# A nanobody against a gamma-butyrobetaine hydroxylase-like domain

The surface this nanobody covers spans strands, adjoining loops and helices, and mixes acidic with hydrophobic side chains. It belongs to a gamma-butyrobetaine hydroxylase-like N-terminal domain-containing protein from Gammaproteobacteria. All structures here are computed models, and the binding outcomes are predictions drawn from them, not measurements.

Target: MTETKTDTPSQHKKIERKRVPTDIIYHRRSRVLELRYGTHEPVTLGSEYLRVYSPSAEVQGHGPGEATLQLNKQDVNILGIEPQGSYAIRITFDDGHNTGVYTWNYLWELAEHVEQKWLDYLNRLSAAGYSR

Starting nanobody: QVQLAESGGGLVQPGGSLRLSCSASGGLSGNAVMGWYRQAPGKQRELVASIGGFFDPRTNYADSVKGRFTISRDNVEKRVYLEMNNLKPEDTAVYYCNARSMSGEYWGQGTQVTVSS

A model of the two together, with the target as the first chain:
Amino acid sequence: MTETKTDTPSQHKKIERKRVPTDIIYHRRSRVLELRYGTHEPVTLGSEYLRVYSPSAEVQGHGPGEATLQLNKQDVNILGIEPQGSYAIRITFDDGHNTGVYTWNYLWELAEHVEQKWLDYLNRLSAAGYSR
Amino acid sequence: QVQLAESGGGLVQPGGSLRLSCSASGGLSGNAVMGWYRQAPGKQRELVASIGGFFDPRTNYADSVKGRFTISRDNVEKRVYLEMNNLKPEDTAVYYCNARSMSGEYWGQGTQVTVSS
Repeated sequence: MTETKTDTPSQHKKIERKRVPTDIIYHRRSRVLELRYGTHEPVTLGSEYLRVYSPSAEVQGHGPGEATLQLNKQDVNILGIEPQGSYAIRITFDDGHNTGVYTWNYLWELAEHVEQKWLDYLNRLSAAGYSR
Repeated sequence: QVQLAESGGGLVQPGGSLRLSCSASGGLSGNAVMGWYRQAPGKQRELVASIGGFFDPRTNYADSVKGRFTISRDNVEKRVYLEMNNLKPEDTAVYYCNARSMSGEYWGQGTQVTVSS
């Protein structure tokens, strides 16, 4: 049997496993969180980006379209990163926000869609009469 | 799916300049690391230059091209460029665009650069 029909169910599990970072490094001066995934190139997420897309209810609300536009976060820094079980990290920001629990899948989605999400945030700021 | 297309190759005299362009289509993430590789006949493919993603666009260069080649990236137009100056006959190769994302690695089909008098 040389068929490699491995593959639909095991592909789903394989994808979930590869989304767990092997290393998480915060660069305080450049304000970027670096995620390493073993043999893949590291990816980076800006601290402001993480803050304005925090998964906390204060930011995301309780349903679709309820997200609250986050203002004045361009200078935010990360004070601490703590494990949350084996499935996530909790990030404490220097503006006092510490209620976001970032699952591995959520971090992956933020990294995968960074350009689209960043532009969406900038557009929402502009539409509300703010600039960064 | 993600597709990469190179352009800008050609024949140039030693000391001359070329600018390679690579366009990306099919939804390549802004976090992808992009770069240029080259392969001369009978040689292994080698890294020429790379540029990091959206929040960390640091560049790396092969020693053989430092000071002569410059990589840059335009996230709005989804392009990466290689400016090649002071070209030498040993730069003759097929140049390939490359992108590495969290989801996979992608290659263009290559563009020929020939440096000859």

Numbering is sequential along each chain and follows no antibody scheme. Every replacement is in the binder and is judged against the working design, the best sequence up to that point.

## 1. Position 52 in CDR2

The first variant changes glycine 52 to arginine. The glycine has no steady contact with the target. As long as this replacement is included, the binder is predicted to outbind the starting design.

Arg52 forms a salt bridge with target Glu41 and packs against target Pro42, while binder Met102 picks up target Tyr37. A long, positive side chain probably helps by reaching an acid that glycine cannot. This becomes the working design.

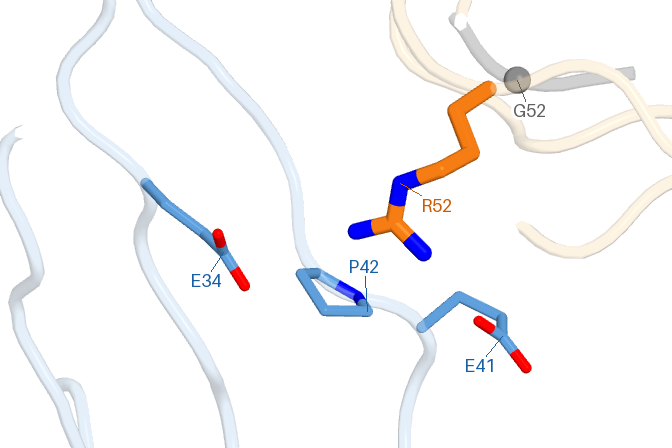
Glycine 52 to arginine near target Glu34, Glu41 and Pro42, with the old side chain gray, the new one orange and target residues blue. Here and below, any dashes link polar atoms that lie close in one sampled model; only those that persist from model to model count as bonds in the text.

## 2. Positions 54 and 102

This variant changes phenylalanine 54 to tyrosine in CDR2 and methionine 102 to aspartate in CDR3. Phe54 rests on target Val114, Glu115 and Trp118. Met102 lies against target Tyr37, Val43, Trp108, Ala111 and Glu112, and its backbone hydrogen-bonds to His40. With both replacements, the binder is predicted to grip the target far worse.

No reliable pose emerges. Putting an acid on a largely hydrophobic patch beside Glu112 is a plausible cause, although the tyrosine may contribute. Both are dropped.

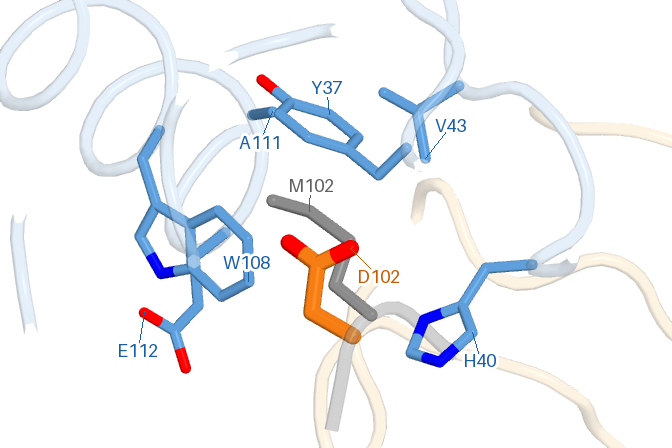
Methionine 102 to aspartate, overlaid on the earlier pose, near target Val43, Trp108, Ala111 and Glu112.

## 3. Positions 52 and 100

Here the replacements are arginine 52 to leucine and, in CDR3, arginine 100 to leucine. Both arginines touch target Glu41, Arg52 through a salt bridge. The pair is likely, relative to the working design, to be highly detrimental to binding.

The model cannot place this binder with confidence, perhaps because Glu41 loses both positive neighbors at once. The arginines stay.

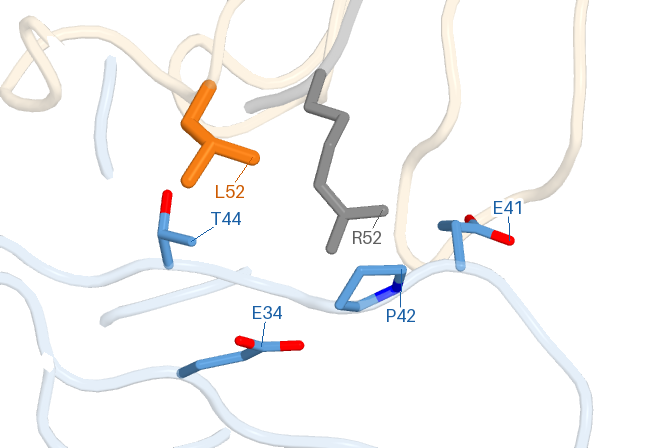
Arginine 52 to leucine near target Glu34, Glu41, Pro42 and Thr44.

## 4. Position 57 in CDR2

This variant changes proline 57 to glycine, at a site with no steady target contact. It is predicted to bind the target worse.

Glycine makes no lasting contact either, so contacts do not explain the result. Proline restricts the backbone and may hold CDR2 in a useful shape. It is kept.

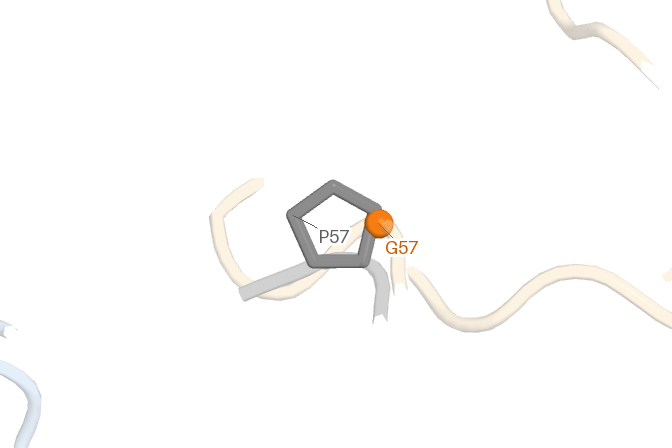
Proline 57 to glycine, with no target residue close enough to draw.

## 5. Positions 29 and 56

The replacements are serine 29 to glycine in CDR1 and aspartate 56 to serine in CDR2. Ser29 hydrogen-bonds to the backbone of target Glu112, and Asp56 packs against target Thr44. When both are applied, modeled contact with the target should strengthen.

Gly29 brushes target Ala111, Glu112, Val114 and Glu115, and Ser56 hydrogen-bonds to the backbone of target Ser30. Binder Lys78 loses its salt bridge to target Glu115, and binder Met102 leaves Tyr37. A closer CDR1 fit or one less negative charge near an acidic surface could explain the gain. Both replacements enter the working design.

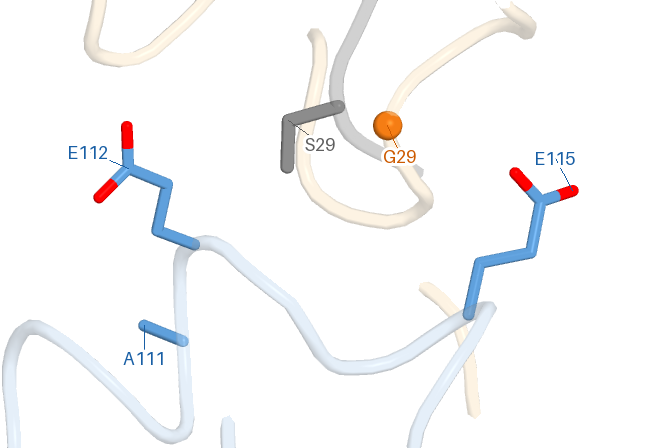
Serine 29 to glycine near target Ala111, Glu112 and Glu115.

## 6. Positions 27 and 56

This variant changes glycine 27 to tyrosine in CDR1 and serine 56 to aspartate. Gly27 has no steady contact, while Ser56 bonds to the target's Ser30 backbone. Once both are in the sequence, predicted affinity is lower.

Tyr27 hydrogen-bonds to the backbone of target Glu112. Asp56 packs on target Val32 and Thr44, with a backbone hydrogen bond to the latter. The restored charge or the bulkier CDR1 may outweigh these contacts. Neither replacement is kept.

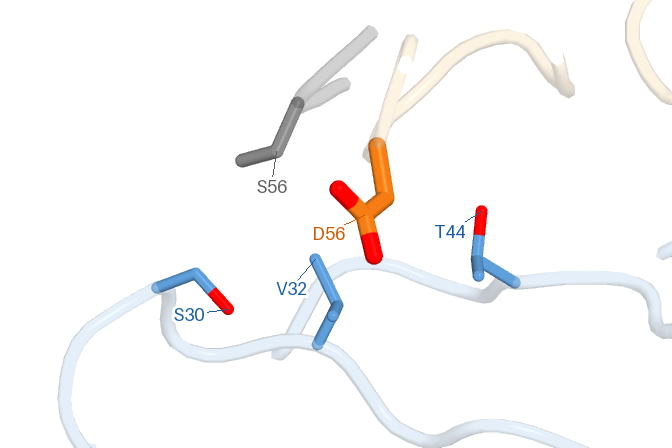
Serine 56 to aspartate near target Ser30, Val32 and Thr44.

## 7. Positions 29 and 100

The replacements are glycine 29 to serine and arginine 100 to glycine. Gly29 lightly touches the target from Ala111 to Glu115, and Arg100 forms a salt bridge with target Glu41. As long as both are included, the binder is expected to underperform the working design.

Ser29 only grazes Ala111 and Glu112, and Gly100 hardly reaches Glu41. Binder Lys78 regains its bridge to Glu115, and binder Asn31 packs on Val114. The lost Glu41 bridge may be the cost, but serine could share the blame. Both are discarded.

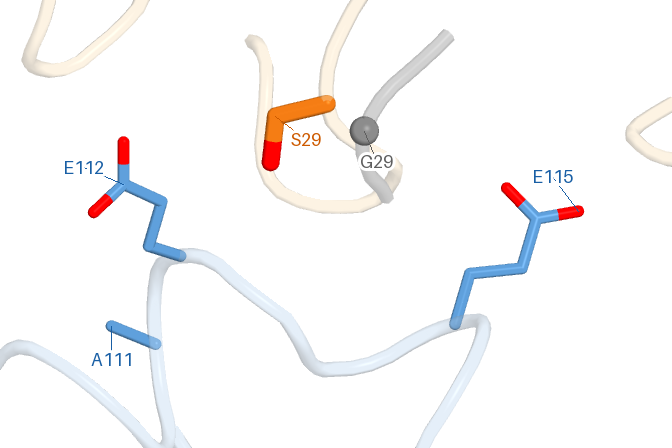
Glycine 29 to serine near target Ala111, Glu112 and Glu115.

## 8. Position 57 in CDR2

Proline 57 to glycine is tried again, now alongside Gly29 and Ser56. The proline still has no steady target contact. With this replacement, the binder is predicted to grip far worse.

This time there is no dependable pose. The result fits a role for proline in shaping the loop, and Pro57 stays.

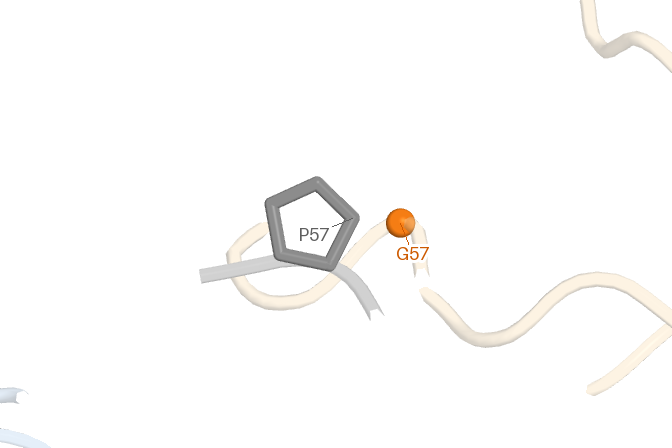
Proline 57 to glycine, with no target residue within drawing range.

## 9. Positions 53 and 103

This variant changes glycine 53 to tyrosine in CDR2 and serine 103 to threonine in CDR3. Gly53 grazes target Thr44, and Ser103 has no steady contact. Together the replacements are likely to be very harmful to binding.

Neither new residue engages the target, and the pose shifts. Binder Arg52 trades its Glu41 bridge for a bond to the Ser30 backbone, Phe54 leaves Val114, and binder Arg73 approaches the like-charged target Arg132. The tyrosine ring may not fit, though its effect is not isolated. The variant is set aside.

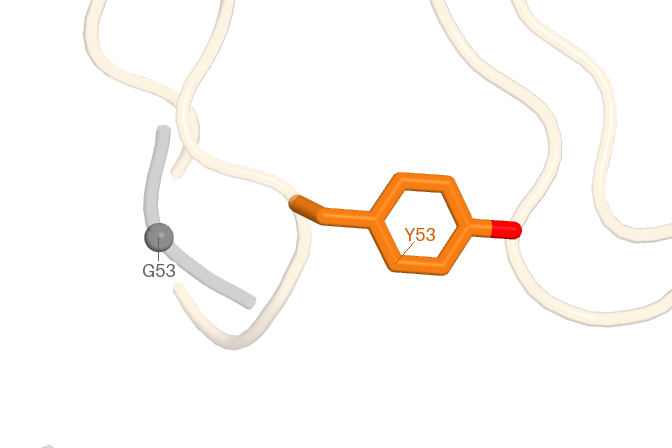
Glycine 53 to tyrosine, with the old binder overlaid on the new pose and no target residue close enough to draw.

## 10. Positions 52 and 53

The replacements are arginine 52 to lysine and glycine 53 to isoleucine. Arg52 pairs with target Glu41, and Gly53 grazes target Thr44. This variant is predicted to bind the target better.

Lys52 keeps the salt bridge and adds a hydrogen bond to the backbone of target Pro42. Ile53 has no steady contact. Binder Asn31 switches its backbone partner from Ala111 to Pro42, and the binder's Leu28 backbone bonds to Glu115. Binder Phe55 gains Thr44, while it and Phe54 leave Trp118. Either replacement could drive this apparently better fit, and both join the working design.

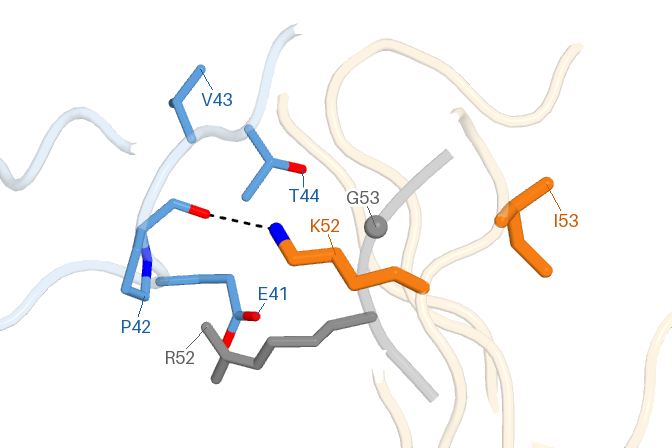
Arginine 52 to lysine and glycine 53 to isoleucine near target Glu41, Pro42, Val43 and Thr44.

## 11. Position 56 in CDR2

This variant changes serine 56 to leucine. The serine now only skims target Ser30 and Val32. When the replacement is applied, modeled contact with the target should weaken sharply.

Leucine skims the same residues, but the binder loses its Lys52 bridge to Glu41, Asn31 bond to Pro42 and Leu28 bond to Glu115. New contacts from Lys52 to Thr44 and Met102 to Val43 evidently do not compensate. The larger side chain may unsettle CDR2, so Ser56 is retained.

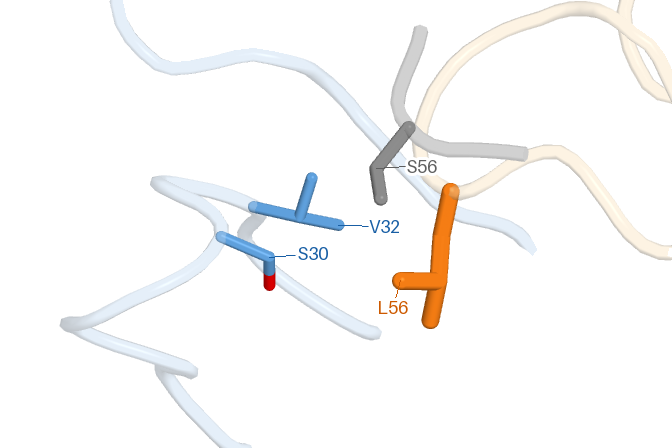
Serine 56 to leucine near target Ser30 and Val32.

## 12. Position 29 in CDR1

Glycine 29 to serine is now tested alone. The glycine's backbone hydrogen-bonds to target Glu115. Once serine is in the sequence, affinity is expected to be lower.

Ser29 packs on target Glu112 instead, and binder Gly30 gains a backbone bond with Ala111. Binder Asn31 loses Pro42, and binder Arg58 loses its salt bridge with target Glu34. Even a small side chain seems to alter how CDR1 meets the helix. Gly29 stays.

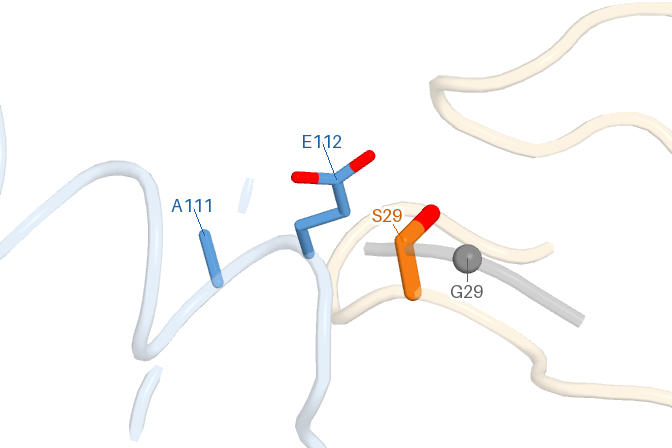
Glycine 29 to serine near target Ala111 and Glu112, with the old binder overlaid on the new pose.

## 13. Positions 52 and 100

This variant changes lysine 52 to arginine and arginine 100 to leucine. Both old residues form salt bridges with target Glu41, and Lys52 also bonds to the Pro42 backbone. As long as both replacements are included, the binder is predicted to fall far short of the working design.

No trustworthy pose is found. Arginine served at 52 earlier, which casts suspicion on Leu100 without isolating it. Neither is adopted.

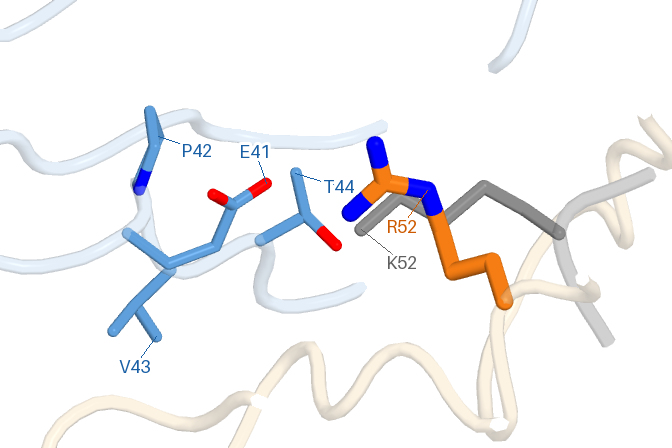
Lysine 52 to arginine near target Glu41, Pro42, Val43 and Thr44.

## 14. Positions 28 and 52

The replacements are leucine 28 to arginine in CDR1 and lysine 52 to arginine. The Leu28 backbone bonds to target Glu115, and Lys52 holds target Glu41 and Pro42. With this pair, the binder is expected to grip much less well.

Arg28 packs on target His113, while Arg52 only grazes Thr44. Binder Arg73 gains a bridge to Glu115, but Arg58 loses Glu34, Asn31 loses Pro42 and Phe54 loses Val114. Positive charge at 52 seems useful only when it reaches Glu41. The working design is unchanged.

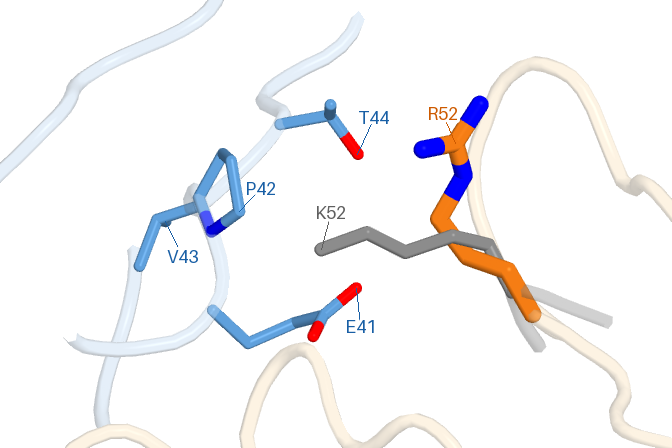
Lysine 52 to arginine beside target residues Glu41 through Thr44.

## 15. Positions 31 and 52

This variant changes asparagine 31 to valine in CDR1 and lysine 52 to leucine. Asn31 hydrogen-bonds to the backbone of target Pro42 and Thr44 and packs on Val43. Lys52 engages target Glu41 and Pro42. The pair is likely to be severely detrimental to binding.

The pose becomes uncertain, plausibly because neither hydrocarbon side chain can supply the polar bonds. Both are dropped.

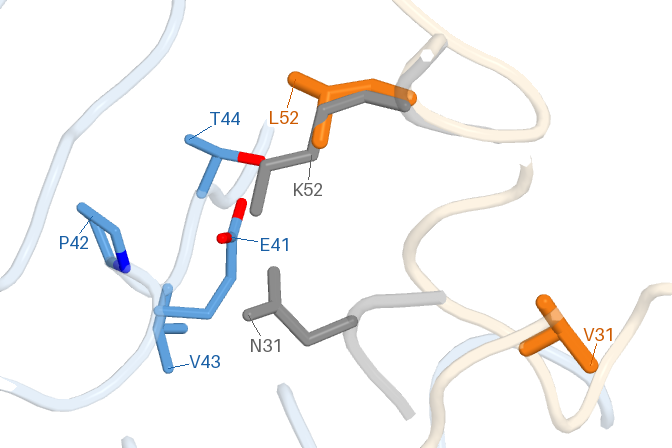
Asparagine 31 to valine and lysine 52 to leucine, overlaid on the earlier pose, near target Glu41 through Thr44.

## 16. Positions 28 and 55

The replacements are leucine 28 to tyrosine and, in CDR2, phenylalanine 55 to glutamate. Leu28 bonds through its backbone to target Glu115. Phe55 nestles among target Thr44, Leu45, Gly46, Tyr49 and Val114. This variant is predicted to bind far worse.

The model settles on no convincing pose. Glutamate probably suits the ring's uncharged site poorly, though Tyr28 may also matter. Neither is carried forward.

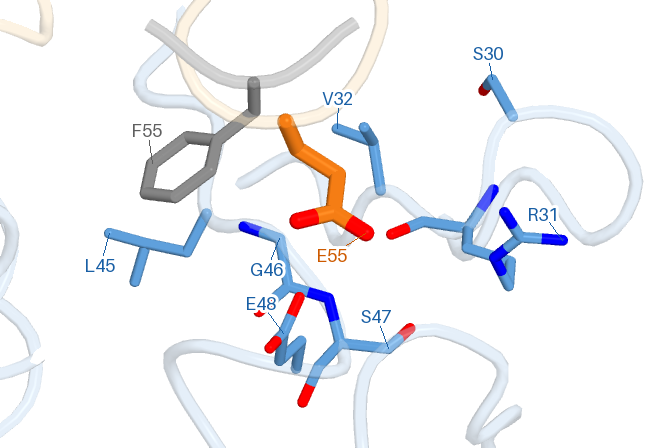
Phenylalanine 55 to glutamate, overlaid on the earlier pose, near target Val32, Leu45, Gly46 and Glu48.

## 17. Positions 26 and 27

This variant changes glycine 26 to tyrosine and glycine 27 to tyrosine in CDR1. Both glycines lightly touch target Glu115. When the replacements are applied, modeled contact should weaken greatly.

Tyr27 packs on target Glu115 and Gln116, while Tyr26 finds no steady partner. Despite some gains elsewhere, binder Lys52 and Val33 lose Glu41, and Asn31 loses Thr44. The rings may pull the binder off these contacts. The glycines stay.

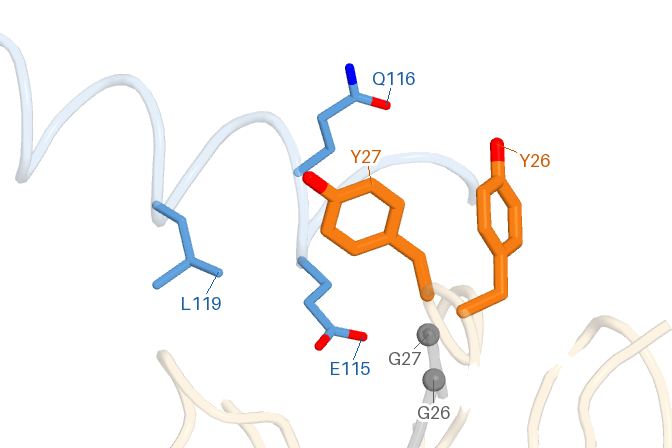
Glycine 26 to tyrosine and glycine 27 to tyrosine near target Glu115, Gln116 and Leu119.

## 18. Positions 28 and 31

The replacements are leucine 28 to tryptophan and asparagine 31 to isoleucine. Leu28 bonds to target Glu115, and Asn31 contacts target Pro42, Val43 and Thr44. Once both are in the sequence, predicted affinity is far lower.

No confident placement results. Isoleucine lacks the hydrogen-bonding amide and tryptophan may crowd CDR1, but the effects cannot be separated. Both are discarded.

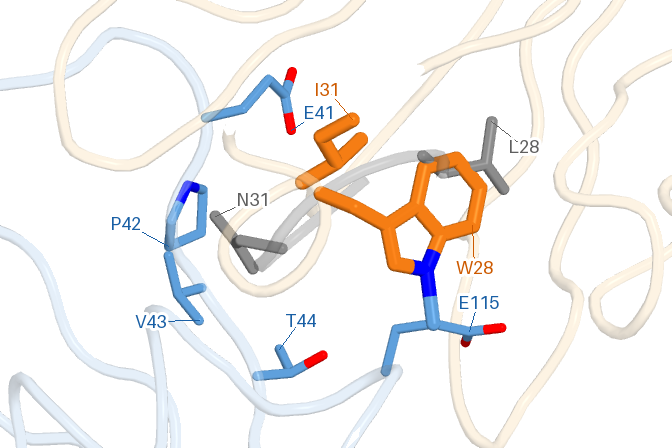
Leucine 28 to tryptophan and asparagine 31 to isoleucine near target Glu41 through Thr44 and Glu115.

## The resulting design

The best design overall is variant 10, which differs from the start by Gly29, Lys52, Ile53 and Ser56. It is predicted to bind far better than the starting nanobody, with moderate confidence in the modeled interface.

Final nanobody: QVQLAESGGGLVQPGGSLRLSCSASGGLGGNAVMGWYRQAPGKQRELVASIKIFFSPRTNYADSVKGRFTISRDNVEKRVYLEMNNLKPEDTAVYYCNARSMSGEYWGQGTQVTVSS

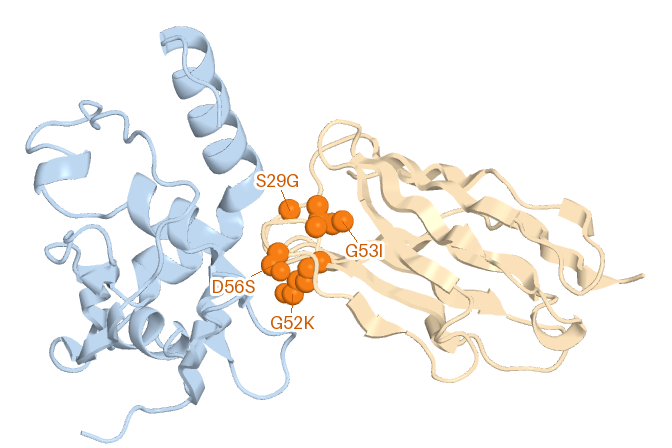
The whole final complex, with the target pale blue, the binder pale orange and side chains that differ from the start as orange spheres.

## What this target wants

The predictions favor positive side chains placed to reach the target's acids. Binder Lys52 and Arg100 share Glu41, Arg58 pairs with Glu34, and framework Lys78 pairs with Glu115. Binder Asn31 supplies a polar amide for the target backbone at Pro42 and Thr44.

Hydrophobic side chains carry the packing: binder Phe55 against Thr44 to Gly46, Tyr49 and Val114, Phe54 against Val114 and Glu115, and Met102 against Trp108, Ala111 and Glu112. CDR1 meets the helix at Glu112 and Glu115 through the backbone of binder residues 28 to 30.

Single replacements support glycine at binder position 29, a small serine at 56 and proline at 57. On the less direct evidence of paired replacements, the predictions favor avoiding acids at 55 and 102, bulky additions at 26 to 28, tyrosine at 53, and hydrophobic side chains at 31, 52 and 100.